User: Which surface of this antitoxin does the nanobody cover?

Target sequence: MSSNLPLAVDIADTVARAKEKHSPVDVHAKAKELHEAYPDADATHSDIAEVLLDETKDAGVQEGDGRPGRK

Starting nanobody: QVQLQESGGGLVQAGGSLRLSCAASGRTLSSYIIGWFRQAPGKEREFVATVLRSPRLTVYADFVKGRFTLSRDNAKNMVYLQMNSLKPEDTAVYYCGALKDAPGLTDYEYYDYWGQGTQVTVSS

Backbone model:
């Protein structure tokens, strides 16, 4: 399997859980976590963040951007 | 319901190239994870490649070894599998499948929708 498989699985799982629970995804925090967890994947932190943004948008999941003021 | 149709299969000599297409109708592909699988006679459907809803992250089976490239064009509602350096062992019926949610990116039993398949035959 590609070295990207564990990362891709975790991204898809993250978005699916967020959709099921109607909870937002903090894209920047999650991208950092995933980048650190999968050092063998062929993806930078920025790549992972962009994938998470696309996946949450297309799955209808609200994204969190970490800005102050969210309640 | 999404409807999928593969095309682009055929007979090619070893070392040759083919580009497979997966066209969708009924719904947009942008809502689905798209995977390519293949099935040789007497074998189970085998994972080849998958792309998340984002075109930036693709996953390939180990036997691909950089020979195949998966891409998606959401504006045209198409997914493509460019197959280069084809070998006789790549001979199979190739299927595109659509998956709504994880898990199971590489497990054909999790995929919700399938095309009818396109035959790829690689002669020595």
């Amino acid at each position: 399997m590609s070295s990207n498989l564990p990362l891709a699985v975790d991204i898809a799982d993250t978005v699916a859980r967020a959709k099921e629970k109607h909870s937002p995804v903090d894209v920047h925090a999650k991208a950092k976590e995933l980048h650190e967890a999968y050092p063998d994947a062929d993806a930078t932190h920025s790549d992972i963040a962009e994938v998470l943004l696309d996946e949450t948008k297309d799955a209808g999941v609200q994204e969190g951007d970490g800005r102050p003021g969210r309640k | 319901q999404v409807q999928l149709q593969e095309s682009g299969g055929g007979l090619v000599q070893a070392g040759g190239s083919l580009r497979l297409s997966c066209a969708a109708s009924g719904r947009t592909l942008s809502s689905y994870i798209i995977g390519w699988f293949r099935q040789a006679p007497g074998k189970e459907r085998e994972f080849v490649a998958t792309v998340l809803r984002s075109p930036r992250l693709t996953v390939y089976a180990d036997f691909v070894k950089g020979r195949f490239t998966l891409s998606r064009d959401n504006a045209k509602n198409m997914v493509y599998l460019q197959m280069n350096s084809l070998k006789p062992e790549d001979t199979a019926v190739y299927y595109c499948g659509a998956l709504k949610d994880a898990p199971g990116l590489t497990d054909y039993e999790y995929y919700d929708y399938w095309g009818q398949g396109t035959q790829v035959t690689v002669s020595s």

Advisor: The site is mostly helical. One target stretch, N4 to A16, is rich in small and nonpolar side chains, while another, D47 to D58, is largely acidic. Every verdict on binding comes from a prediction of the interface, and the structures too are computed rather than measured. Numbering runs sequentially along each chain, not by an antibody scheme.

User: The starting binder has no reliable pose, so its CDR2 residue L52 has no known partners. Is L52F a gain, a loss or neutral for binding?

Advisor: A predicted gain, making this mutant the current lead. F52 rests against target A8, I11, V51 and E55. Its broad ring probably anchors the binder by covering nonpolar surface from both stretches.

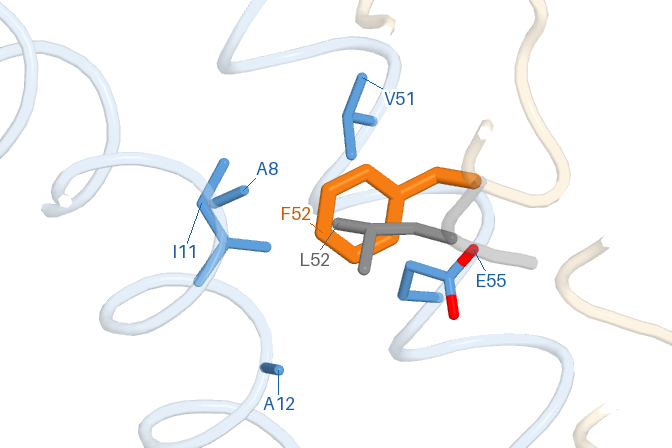
L52F with target A8, I11, A12, V51 and E55, showing the old side chain in gray, the new one in orange and the target in blue. Here and below, any dashes link polar atoms that lie close in one sampled model; the text goes by what most predictions agree on, which may be fewer bonds.

User: Binder T58, in CDR2, hydrogen-bonds through its backbone to target N4. Does T58I disrupt association?

Advisor: No, association is predicted to improve, and the mutation is kept. The backbone bond survives, binder L57 shifts from target V51 to A8, and binder R56 loses a salt bridge to target D47. These changes don't clearly explain the gain.

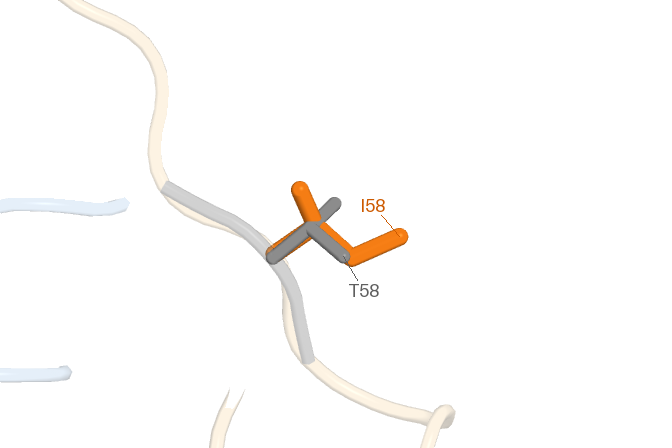
T58I, with no target residue close enough to draw.

User: In CDR3, A102 lies against target A12, and P103 grazes A12 and A16. Should I expect A102P with P103Q to boost binding?

Advisor: Yes, a large boost is predicted, and both join the lead. P102 stays on A12, while Q103 settles against A12 and A16 and hydrogen-bonds to target D13. Glutamine's reach and proline's stiffness may both help, but their shares can't be separated.

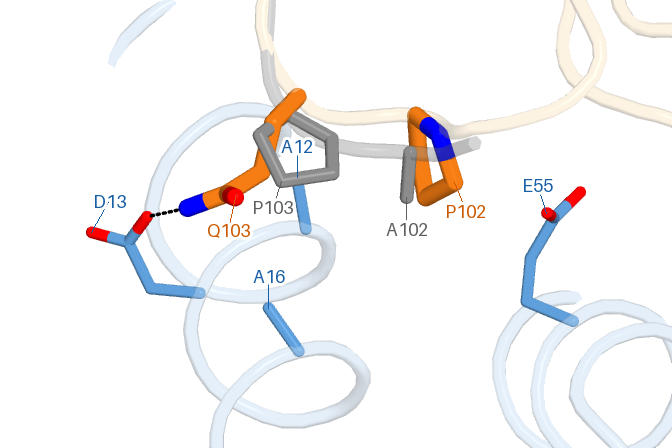
A102P and P103Q with target A12, D13, A16 and E55.

User: L29, in CDR1, makes no lasting target contact, while L105, in CDR3, sits against target A8. Is the binder improved by L29I with L105P?

Advisor: It appears not; predicted binding worsens sharply, so both are dropped. I29 stays off the target, P105 moves to A12, and binder F52 and L57 lose target I11 and L7. Proline may reshape CDR3, though L29I could also contribute.

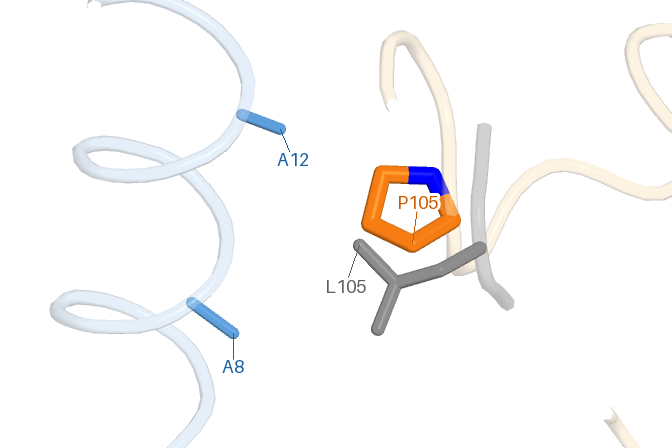
L105P with target A8 and A12.

User: R53, in CDR2, lies against target E55 and D58, salt-bridges both, and hydrogen-bonds to E55 through its backbone. How would you label R53N?

Advisor: A large predicted loss. N53 only brushes target D54, and binder S54 loses its hold on target E50. Asparagine is probably too short, and lacks the charge, to engage this acidic patch.

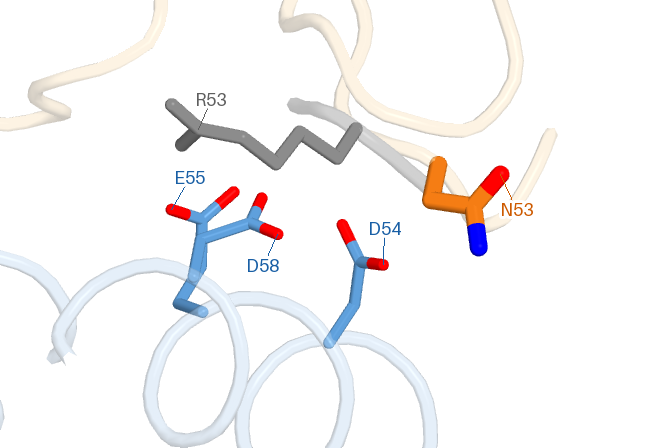
R53N with target D54, E55 and D58.

User: Binder Q103 covers target A12 and A16 and hydrogen-bonds to D13. Does Q103G disrupt association?

Advisor: Yes, severely, in the prediction. G103 hardly reaches A12, and new contacts elsewhere in CDR3 don't compensate. This suggests that the glutamine side chain matters, although glycine may also loosen the loop.

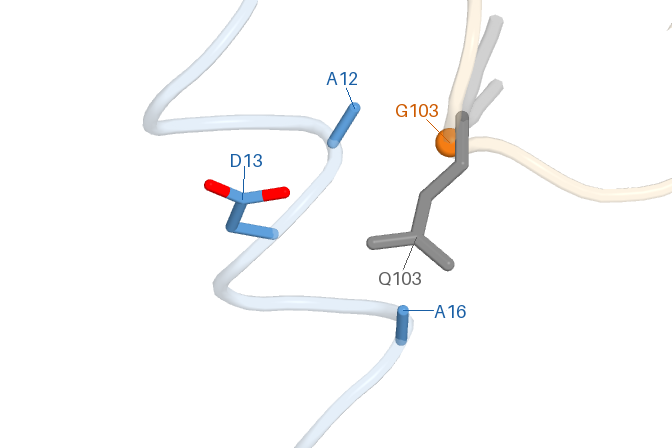
Q103G with target A12, D13 and A16.

User: S54, in CDR2, nestles against target E50 and V51 and hydrogen-bonds to E50. Should I expect a boost from S54R?

Advisor: No, expect a steep decline. R54 salt-bridges target D54 but abandons E50 and V51, and binder Q103 loses its bond to target D13. A complementary charge apparently can't replace serine's close fit.

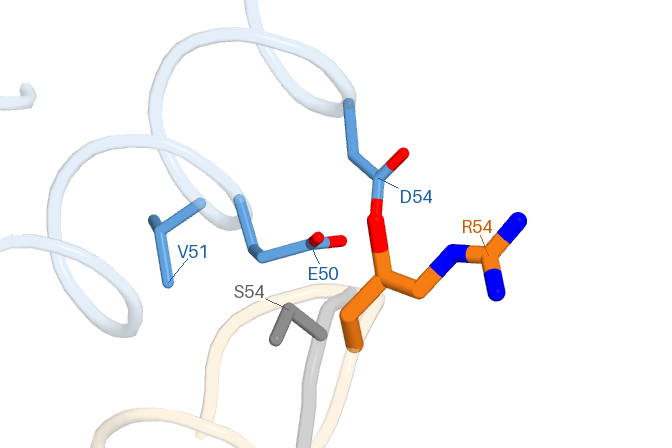
S54R with target E50, V51 and D54.

User: I34, in CDR1, has no persistent contact with the target. Is the binder improved by I34V?

Advisor: It appears not; predicted binding is about the same, and the lead stands. V34 also stays off the target, so the missing methyl group probably matters little, even though binder R56 regains its salt bridge to target D47.

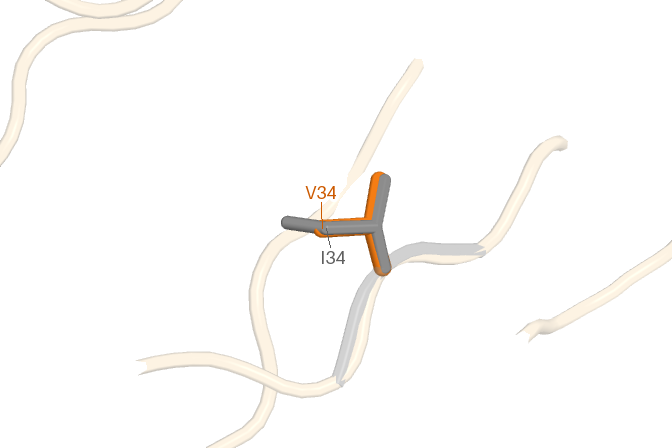
I34V, with no target residue near enough to show.

User: In CDR2, P55 skims target E50, while R56 lies against D47 and E50 and salt-bridges E50. Is P55I with R56F a gain, a loss or neutral?

Advisor: A large loss in the model. I55 makes no stable contact, F56 meets the same acids without a salt bridge, and binder S54 loses target E50 and V51. Removing the charge, the proline's constraint or both could be responsible.

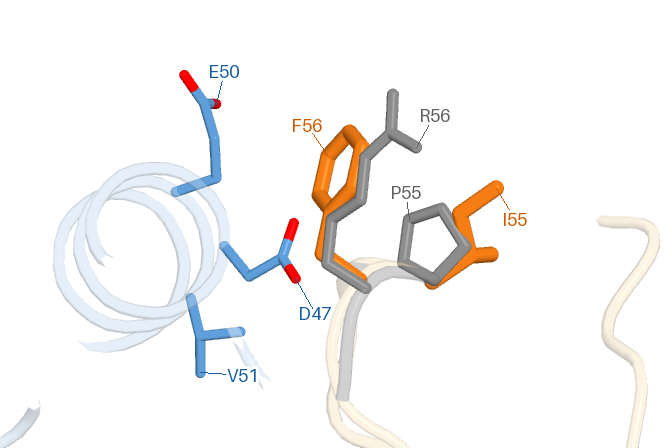
P55I and R56F with target D47, E50 and V51.

User: Back to binder R53, with its salt bridges to target E55 and D58 and its backbone bond to E55. Does R53K disrupt association?

Advisor: Yes, predicted association weakens, though less than with asparagine. K53 keeps both salt bridges, but the backbone bond goes, as does binder Q103's bond to target D13. Charge seems to do part of the job, with arginine's shape perhaps seating the loop better.

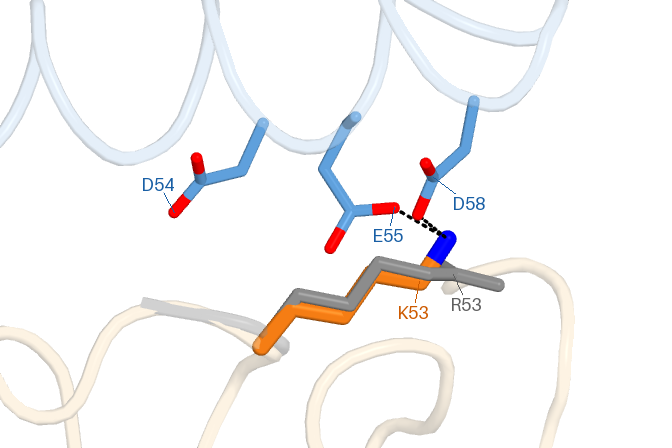
R53K with target D54, E55 and D58.

User: Binder F52 touches target A8, I11, V51 and E55, and P55 just reaches E50. Should I expect F52W with P55G to boost binding?

Advisor: No, expect a decline. W52 keeps the same partners, but G55 drifts off the target, binder S54 loses its bond to E50, and binder L57 leaves target L7. The bulkier ring or a more flexible backbone may unsettle CDR2.

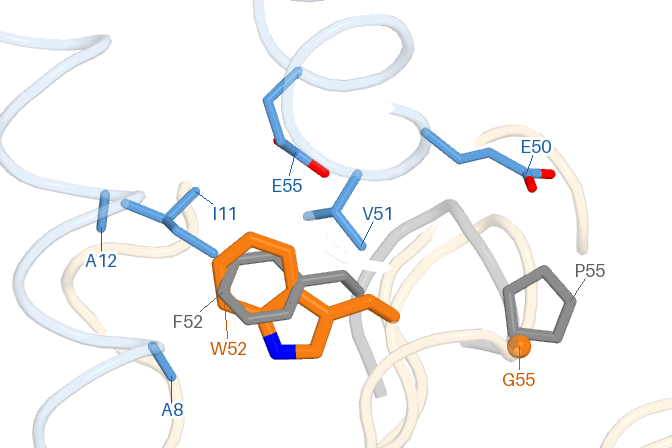
F52W and P55G with target A8, I11, E50, V51 and E55.

User: Binder S54 has that hydrogen bond to target E50 and contact with V51. Is the design improved by S54H?

Advisor: It appears not; modelled binding worsens. H54 still touches E50 and V51 but forms no hydrogen bond, and binder R56 trades target E50 for a salt bridge with D47. The ring probably can't reproduce the hydroxyl's geometry.

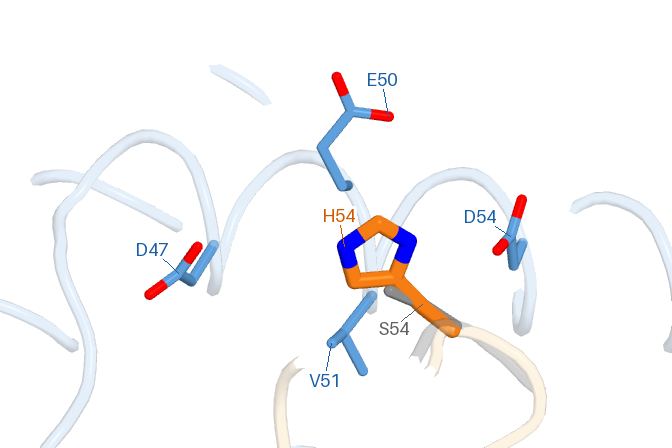
S54H with target D47, E50, V51 and D54.

User: Binder P55 lightly touches target E50, and L105 rests against A8. How would you label P55L with L105F?

Advisor: A large predicted loss. F105 spreads over target L5, A8, V9 and A12, yet L55 has no steady partner, and binder F52, S54 and L57 lose target I11, the E50 bond and L7, respectively. Neither mutation is isolated, but every mutant replacing P55 loses that bond, hinting that proline positions S54.

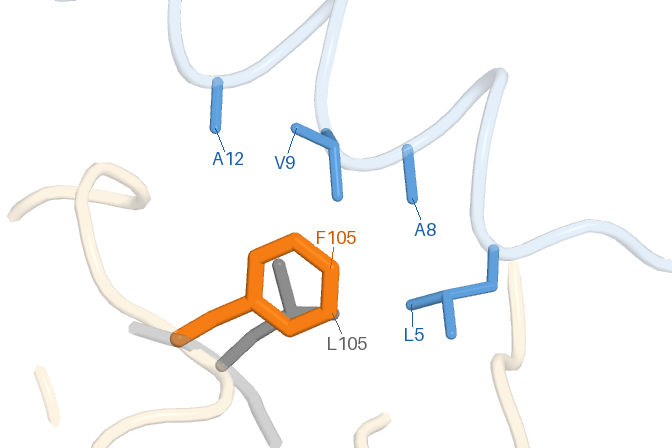
L105F with target L5, A8, V9 and A12.

User: Does S54A, at the binder serine that meets target E50 and V51, disrupt association?

Advisor: Yes, the predicted disruption is large. A54 touches both residues but has no hydroxyl to bond with E50, and binder Q103 again loses target D13. Small size alone seems insufficient, since all the replacements for serine lose the E50 bond and fare worse.

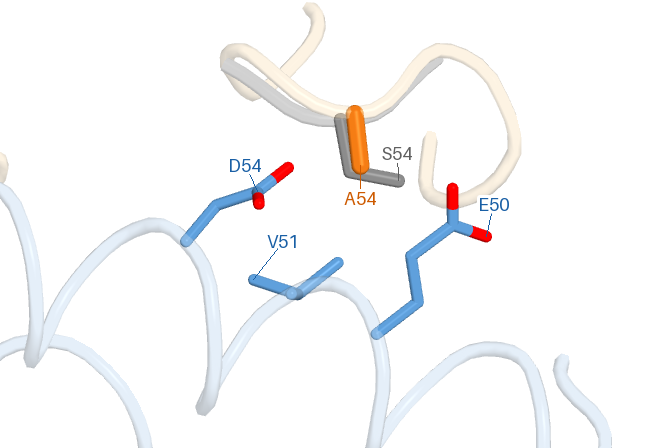
S54A with target E50, V51 and D54.

User: Neither I34 in CDR1 nor Y110 in CDR3 holds a steady target contact. Should I expect a boost from I34V with Y110K?

Advisor: Yes, a boost is predicted, and this mutant becomes the current lead. Neither new residue engages the target, so contacts don't explain it. Since I34V alone is neutral, Y110K or the combination is the likely cause, perhaps through loop shape or long-range attraction to the acidic surface.

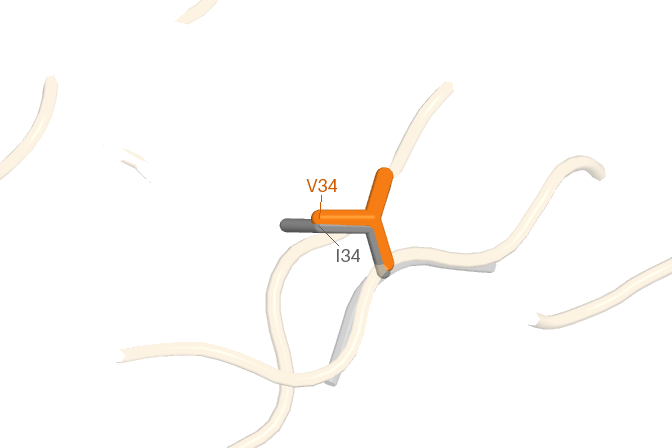
I34V, with no target residue within drawing range.

User: T106, in CDR3, only grazes target L5. Is the binder improved by T106M?

Advisor: It appears not; the prediction hardly changes, so T106 stays. M106 lies against target M1 and L5, and binder L57 regains target V51. The chain's tip may be too mobile for covering it to help.

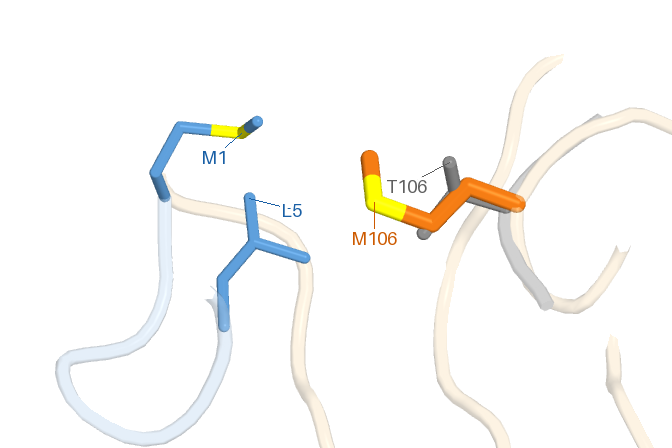
T106M with target M1 and L5.

User: Which design is best overall, and what does this target want?

Advisor: The best carries I34V, L52F, T58I, A102P, P103Q and Y110K. It is predicted to bind far better than the start, with a confidently modelled interface.

Final sequence: QVQLQESGGGLVQAGGSLRLSCAASGRTLSSYIVGWFRQAPGKEREFVATVFRSPRLIVYADFVKGRFTLSRDNAKNMVYLQMNSLKPEDTAVYYCGALKDPQGLTDYEKYDYWGQGTQVTVSS

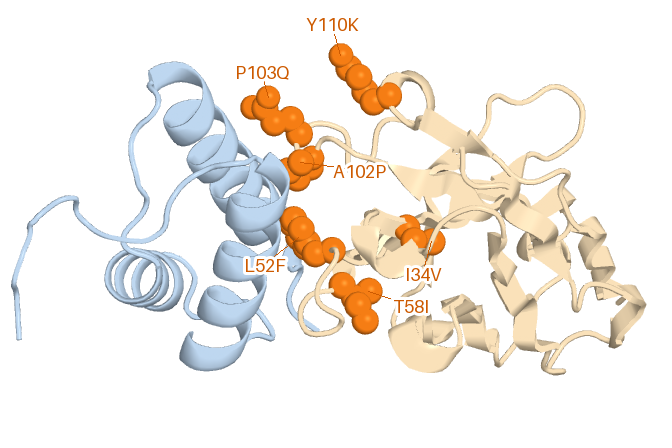
The final complex, with the target pale blue, the binder pale orange and the side chains that differ from the start as orange spheres.

The predictions favor a CDR2 that spans both target stretches. That means phenylalanine at binder position 52 over target A8, I11 and V51, arginine at 53 for E55 and D58, and serine's small hydroxyl at 54 for E50. Binder R56 adds a salt bridge to E50, while L57, I58 and V59 meet the target around N4. In CDR3, they favor glutamine at 103, reaching target D13, with P102 and L105 against target A12 and A8.

They disfavor replacing binder R53, even with lysine, changing S54, or removing Q103's side chain. Replacing P55, R56 or L105 also looks risky, though that evidence comes only from paired mutations. Extra contacts or charge bring no predicted benefit when they come at the cost of these core interactions.